Side-chain changes in a minibinder against a Cytobacillus CheC-like protein

The target was a CheC-like domain-containing protein from Cytobacillus, possibly one domain of a longer chain. Its site spanned helices, a strand and loops, and mixed acidic with hydrophobic side chains.

Target sequence: MADSYSINNRHHLPKFIDMLKEVANIGAGNAATALSSLLDKKVNMRVPSVHIYTYQEVVEANGNDENVTVGGLSQVSGSLSSQLLLLMSYQNVERWIANLLQSQNEMFSSLYDHMEQSALAELMNMLTGAYASALGDFFEEPLFCSLPAISIDMSAALISDACITQSYDYDELLVIQTSMEIVEESKEELCHLLIFLDNHSLSEILKKCDG

Starting minibinder, 94 residues: SEDEKAIKKAEKVLNVFKDQGADSIRMYEKTKKAGEDPEIYVHPLKGVIARALGNPAIQEGIKLYEEKGLGEDFIKQLEALLKEVQDTIDEYES

In silico complex, binder last:
């Protein structure tokens, strides 16, 4: 925590960070609306936060090393380079998403061996696409989102792998964080979204803010 | 040197996968000791192997060993991780 704040003071642009929060809020709202329609449940989003973190700080703030999680990792390309990581606990996928996977329980027993993840990939693509669209509108440039790579692991592992894949040569990431919840149940977190911007994209963003 | 920097990067990344493997094995064993089916933790175990072998920094470390004989300790540690994780998978599937 202390080390990230020291680095953040050097690159602090509060107005731009507030604009990124606004863009993330639009994307999260669109994603929550889509998920609410699909589940026929009221889905609320929490207010997004934006941080400049080391890889270790991302994992500490967002990860769990005991609970199995389903992750969808998408690449965003264009004028910016970023990754979108959508996390949903294994239990939440079973409880809320299972009918979309066209299996009550049998699909999960074969997830790592089969291509039967396509329905989950379509769901995650829709949600990550909402964020990519909001980012593209904000930067007024087309951004392209890959099909998500689906994996099942502890959320700490999924987060660290996304961070390592994105940039193994630098210490800092700009991270946009948000979560969504189903209102009427336990207000339990339904899913968690992380958006990573690499050093190059962060530098380009900061140059635009200075100009 | 550039080769030494690449080996150090591969070692740093390997330590992340070693931690992931240890966590997965711990949860597998904890679940099994509690008398429950640890099948859900086989997913992370297989994931560690797949992600480690697919990682660009690990692949570069392997390439440097194969082409130049560099990073023998890195390779030994990688092989030890893969064996430990695979042995756990094999135990479940036997």
């Amino acid at each position: 925590m202390a080390d990230s704040y020291s680095i953040n003071n050097r690159h602090h642009l509060p107005k731009f960070i507030d604009m990124l929060k606004e863009v993330a809020n639009i994307g999260a709202g669109n994603a929550a609306t889509a998920l609410s329609s699909l589940l026929d449940k009221k889905v609320n989003m929490r207010v997004p936060s934006v941080h400049i973190y080391t890889y270790q700080e991302v994992v500490e703030a967002n990860g769990n090393d005991e609970n199995v999680t389903v992750g969808g990792l998408s690449q965003v390309s264009g004028s910016l380079s970023s990754q979108l990581l959508l996390l949903m606990s294994y239990q939440n996928v079973e409880r809320w998403i299972a009918n979309l996977l066209q299996s009550q329980n049998e699909m999960f027993s074969s997830l790592y061996d089969h291509m039967e993840q396509s329905a989950l990939a379509e769901l995650m693509n829709m949600l990550t696409g909402a964020y990519a669209s909001a980012l593209g509108d904000f930067f007024e440039e087309p951004l392209f989102c890959s099909l998500p790579a689906i994996s099942i692991d502890m959320s700490a592992a999924l987060i660290s792998d996304a961070c390592i894949t994105q940039s193994y040569d630098y210490d800092e990431l700009l991270v946009i964080q948000t979560s969504m919840e189903i209102v009427e149940e336990s207000k339990e977190e339904l899913c968690h979204l992380l958006i990573f911007l690499d050093n190059h994209s962060l530098s380009e963003i900061l140059k635009k803010c200075d100009g | 040197s550039e080769d030494e920097k690449a080996i150090k990067k591969a070692e740093k990344v390997l330590n992340v996968f070693k931690d992931q493997g240890a966590d997965s094995i711990r949860m597998y064993e904890k679940t099994k000791k509690a008398g429950e089916d640890p099948e859900i933790y086989v997913h992370p175990l297989k994931g560690v192997i797949a992600r480690a072998l697919g990682n660009p920094a690990i692949q570069e470390g392997i390439k440097l060993y194969e082409e130049k004989g560099l990073g023998e300790d890195f390779i030994k540690q990688l092989e030890a991780l893969l064996k430990e994780v695979q042995d756990t998978i094999d135990e479940y599937e036997s």

All structures and binding outcomes here are computer predictions, not measurements.

The binder initially engaged the site with two helices. On the first, Val13 and Val16 met target Ile164, Gln20 hydrogen-bonded to target Ser160 and Asp161, and Arg26 paired with target Asp65 and Glu66. On the second, Ile40, Tyr41 and Pro44 together covered target Val68 and Met154, while Arg51 bridged target Asp153 and Asp161. Each round altered the best design so far, called the parent sequence.

Round 1 combined F17R and Y41W and left computed binding about level. In the binder's first helix, Arg17 formed a salt bridge with target Asp161, which phenylalanine had only grazed. In the second, Trp41 kept tyrosine's contacts with target Val68 and Met154 and also lay against Glu66 and Asn67, but lost the hydrogen bond to the Glu66 backbone. Gains and losses may have cancelled, and neither change was kept.

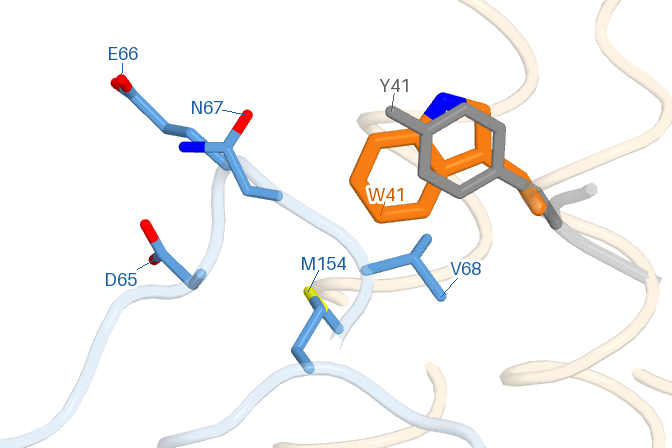
Y41W near target Glu66, Asn67, Val68 and Met154, with the old side chain gray, the new one orange and target residues blue. Each close-up shows one of several predicted models, with close polar atoms joined by dashes; the text counts only contacts that most of the models share.

Round 2 introduced I25K and R51K, and the variant scored above the parent sequence. Binder position 25 made no lasting target contact with either side chain, and Lys51 retained arginine's salt bridges to target Asp153 and Asp161. Elsewhere, binder Val13 gained contact with target Tyr168 and binder Arg26 hydrogen-bonded to the backbone of target Asp65. The contacts at the changed positions did not explain the gain. Both changes were carried forward.

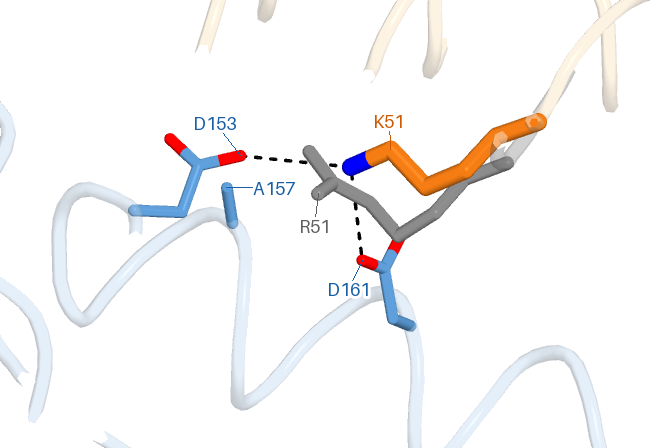
R51K beside target Asp153, Ala157 and Asp161.

With S24D and R26E in round 3, computed binding went down. Binder Asp24 touched target Met154 but placed a negative charge near target Asp153. Binder Glu26 lost arginine's salt bridges to target Asp65 and Glu66, along with the backbone hydrogen bond. Making the first helix more acidic probably suited this acidic surface poorly, although the two effects were not separated.

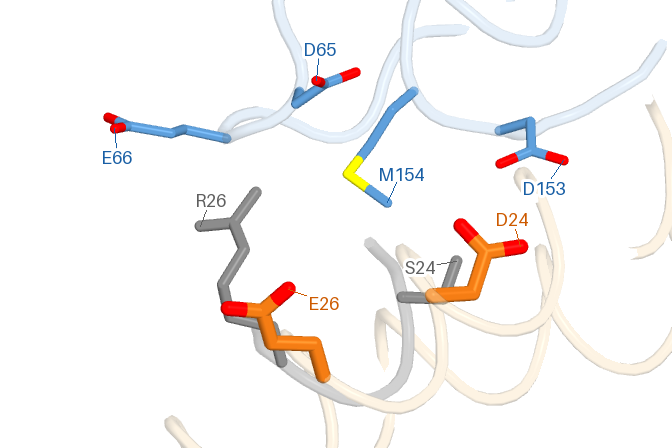
S24D and R26E with target Asp65, Glu66, Asp153 and Met154.

In round 4, K51R, N55Y and A57L together scored below the parent sequence. Binder Arg51 now formed a salt bridge with target Asp153 but not Asp161, and binder Gln20 lost its hydrogen bond to Asp161. Tyr55, in a binder loop, gained packing against target Ile164, while Leu57 in the third helix lost alanine's faint contact with target Tyr168. Weaker pairing with Asp161 may have mattered, but arginine had bridged both aspartates in the starting design and could not be singled out.

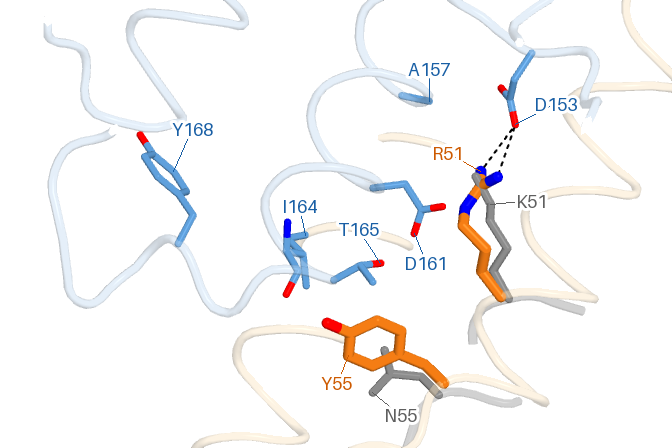
K51R and N55Y near target Asp153, Asp161, Ile164 and Tyr168.

Round 5 brought K9W, Q20Y and N55L, and computed binding fell steeply. The variant could not be placed reliably on the target. In the parent sequence, Lys9 had rested against target Tyr168, Asn55 had skimmed target Ile164 and Tyr168, and Gln20 had lain over target Ala157 while bonding to Ser160 and Asp161. A bulky ring might not reproduce the amide's hydrogen bonds, though any of the three changes could have contributed.

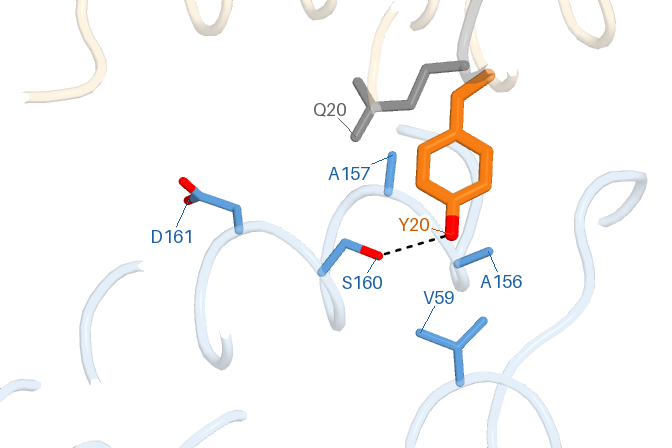
Q20Y beside target Ala157, Ser160 and Asp161.

The round 6 pair, Q20E and Y41R, scored far below the parent sequence. Again no dependable binding arrangement emerged. Glutamate at binder position 20 would replace a hydrogen-bond donor with a negative charge next to target Asp161, and arginine at position 41 would remove the ring covering target Val68 and Met154. Either could plausibly have disrupted the interface.

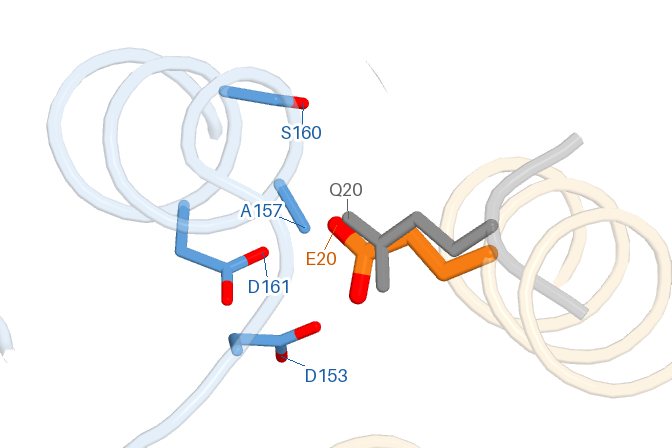
Q20E with target Asp153, Ala157, Ser160 and Asp161.

Round 7 tested S24V and I40E, a combination expected to hurt binding. Binder Val24 only brushed target Met154, much as serine had. Binder Glu40 still touched target Val68, but a carboxylate was probably a poorer partner than isoleucine for that hydrophobic side chain. The two first-helix contacts gained in round 2 also disappeared.

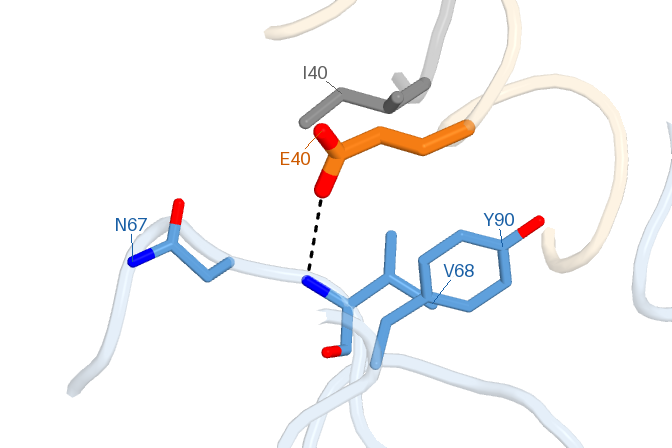
I40E near target Asn67, Val68 and Tyr90.

V16F alone, in round 8, lowered computed binding. Binder Phe16 kept valine's contact with target Ile164 and added one with target Tyr55, so the contacts offered no clear explanation. The ring may have been too large for this position between helices.

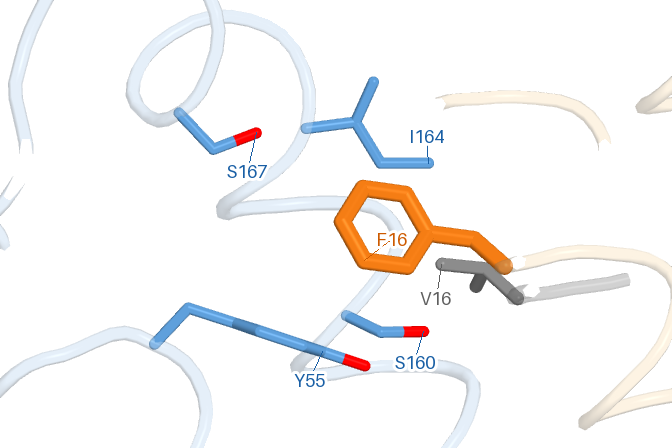
V16F among target Tyr55, Ser160, Ile164 and Ser167.

In round 9, K51F sent computed binding sharply down. The placement of the binder became uncertain. Both lysine and arginine at this position had paired with the acidic patch formed by target Asp153 and Asp161, which an uncharged ring cannot do. This single change suggested that the positive charge anchored the second helix.

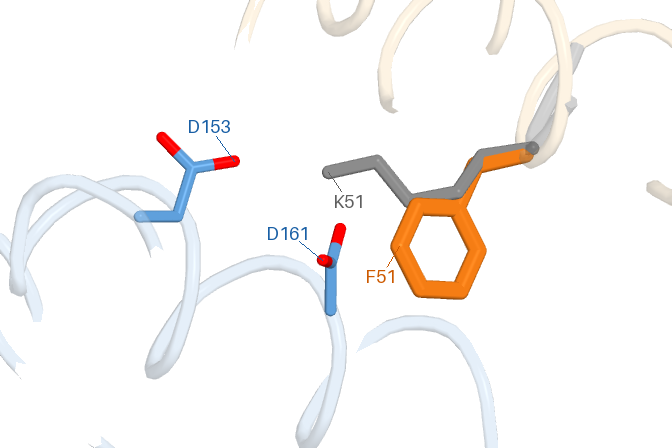
K51F overlaid on the earlier design's pose, beside target Asp153 and Asp161.

Round 10 combined V13I, K25I and I40F and scored above the parent sequence. Binder Phe40 kept the contact with target Val68 and reached target Leu111. Binder Ile13 made only light contact with target Ile164 and Tyr168, and the restored Ile25 stayed off the interface. Elsewhere, binder Lys12 paired with target Asp171, while binder Val16 and Met27 met target Tyr55 and Met154, respectively. Binder Asp23 no longer sat close to the like charge of target Asp65, though binder Arg26 lost its bonds to that residue. Broader hydrophobic packing was a plausible cause, but no change was isolated. All three were retained.

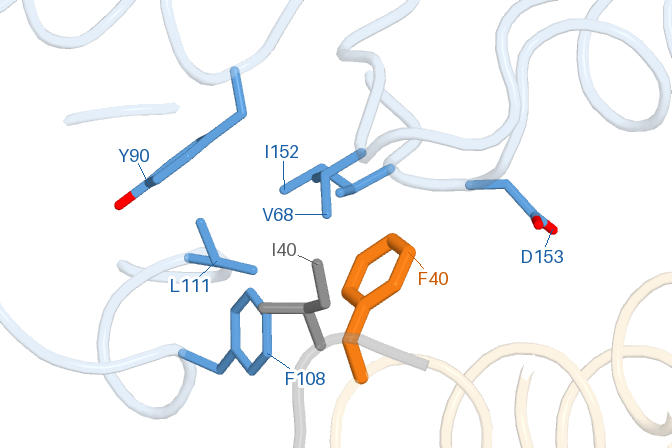
I40F with target Val68, Tyr90, Phe108 and Leu111.

H43F, in round 11, was expected to hurt binding severely. His43 in the binder's second helix had leaned against target Tyr112, whereas phenylalanine found no stable partner, and binder Asp23 again approached target Asp65. Histidine's smaller, polar ring may have fitted better, though these contacts hardly accounted for so large a drop.

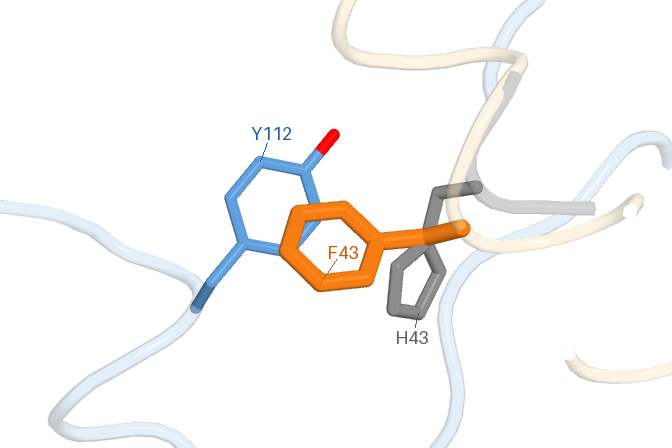
H43F near target Tyr112.

After Y41K in round 12, computed binding dropped a long way. Binder Tyr41 had touched target Met154 and hydrogen-bonded to the backbone of target Glu66, but lysine merely grazed Glu66. Binder Phe40 also lost target Val68, and binder Arg26 lost its salt bridge to Glu66. A positive charge apparently could not substitute for the ring, even with an acidic residue nearby.

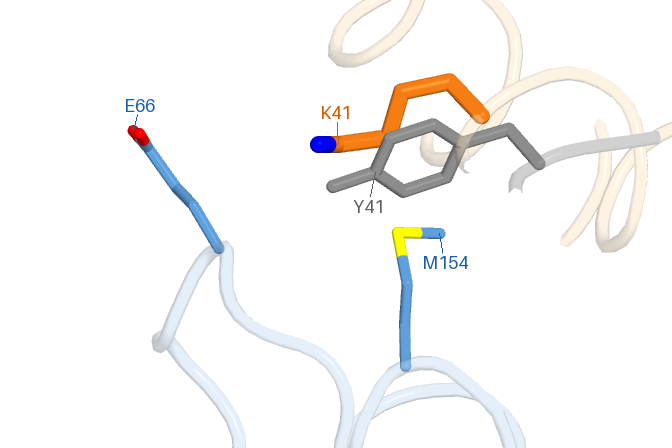
Y41K beside target Glu66 and Met154.

Round 13 made the single change P44F, and computed binding went up. Proline in the binder's second helix had contacted only target Asp153, while phenylalanine spread across Val68, Ile152, Asp153 and Met154. Binder Phe40 gained target Tyr90 and binder Asp23 gained Met154, although the Lys12 salt bridge and the His43 contact with target Tyr112 were lost. The ring probably filled a largely hydrophobic space that proline had left open. Phe44 entered the parent sequence.

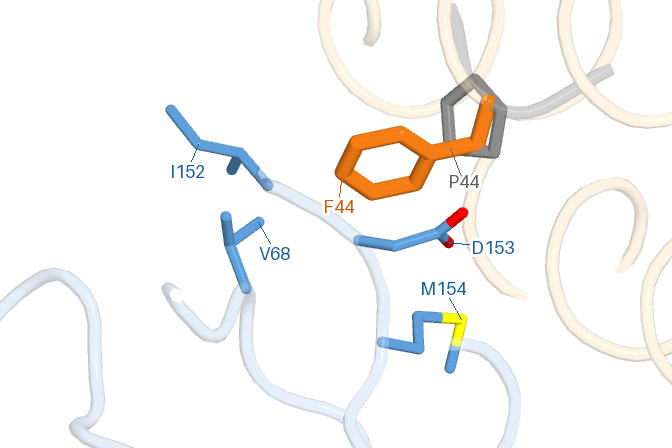
P44F among target Val68, Ile152, Asp153 and Met154.

N55Q, in round 14, scored about the same as the parent sequence. Both amides in this binder loop made only marginal contact with target Ile164, so the extra methylene seemed to add little. Asn55 was retained.

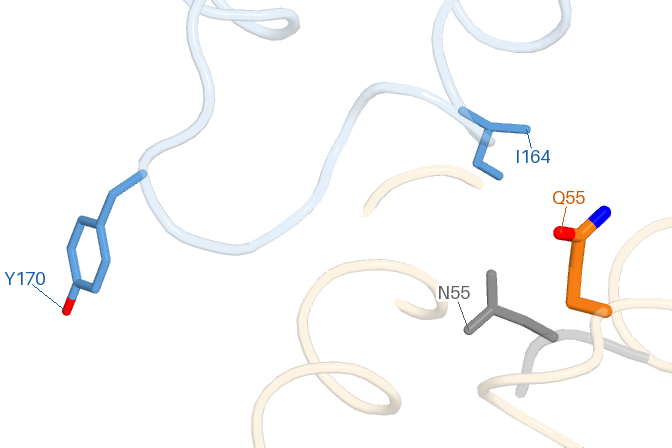
N55Q near target Ile164 and Tyr170.

Round 15 tested Y41I, which scored far below the parent sequence. Binder Tyr41 had covered target Val68 and Met154, but isoleucine held no persistent contact, and binder Phe40 lost target Tyr90. Given the results with tryptophan and lysine, this position appeared to need the reach and flat face of an aromatic ring, with hydrophobicity alone insufficient.

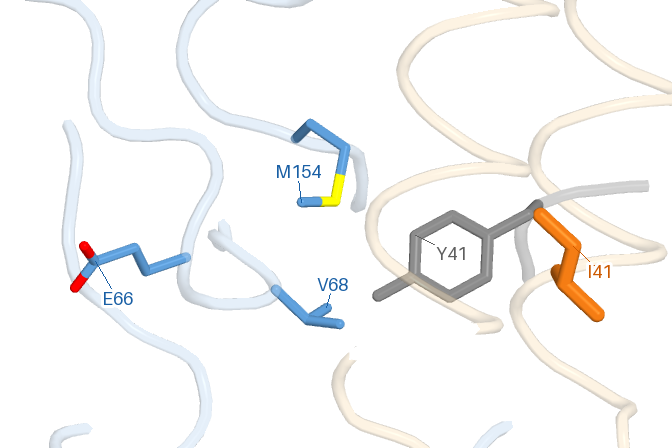
Y41I with target Glu66, Val68 and Met154.

The best design came from round 13 and differed from the start by V13I, I40F, P44F and R51K. Its computed binding was far above that of the starting design, and its interface was predicted with confidence.

Final sequence: SEDEKAIKKAEKILNVFKDQGADSIRMYEKTKKAGEDPEFYVHFLKGVIAKALGNPAIQEGIKLYEEKGLGEDFIKQLEALLKEVQDTIDEYES

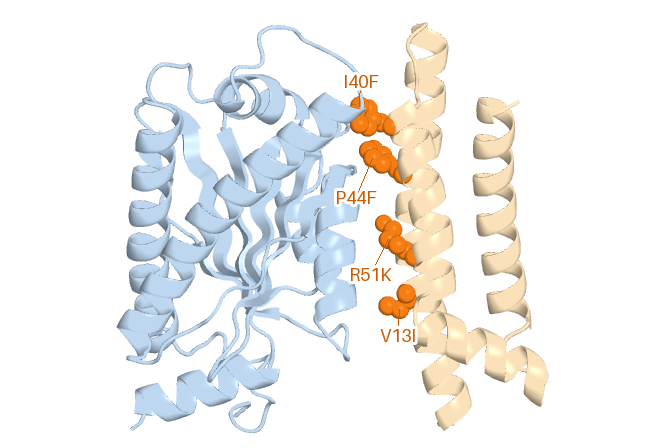
The final complex, with the target pale blue, the binder pale orange and side chains that differ from the start as orange spheres.

Overall, the predictions favored aromatic side chains at binder positions 40, 41 and 44, covering the target surface around Val68, Tyr90, Ile152 and Met154, with the evidence clearest for 41 and 44. They also favored a positive charge at binder position 51, lysine in the best design, against target Asp153 and Asp161. Along the binder's first helix, the preferred arrangement had a compact Val16 against target Tyr55 and Ile164, Gln20 bonding to target Ser160 and Asp161, and Met27 and Lys30 meeting target Met154 and Glu66, respectively, although those last two were never varied. The predictions argued against lysine or isoleucine at binder position 41 and phenylalanine at 16, 43 or 51. Less certainly, since these changes came only in combinations, they disfavored replacing Gln20 or adding acidic side chains at 24, 26 or 40.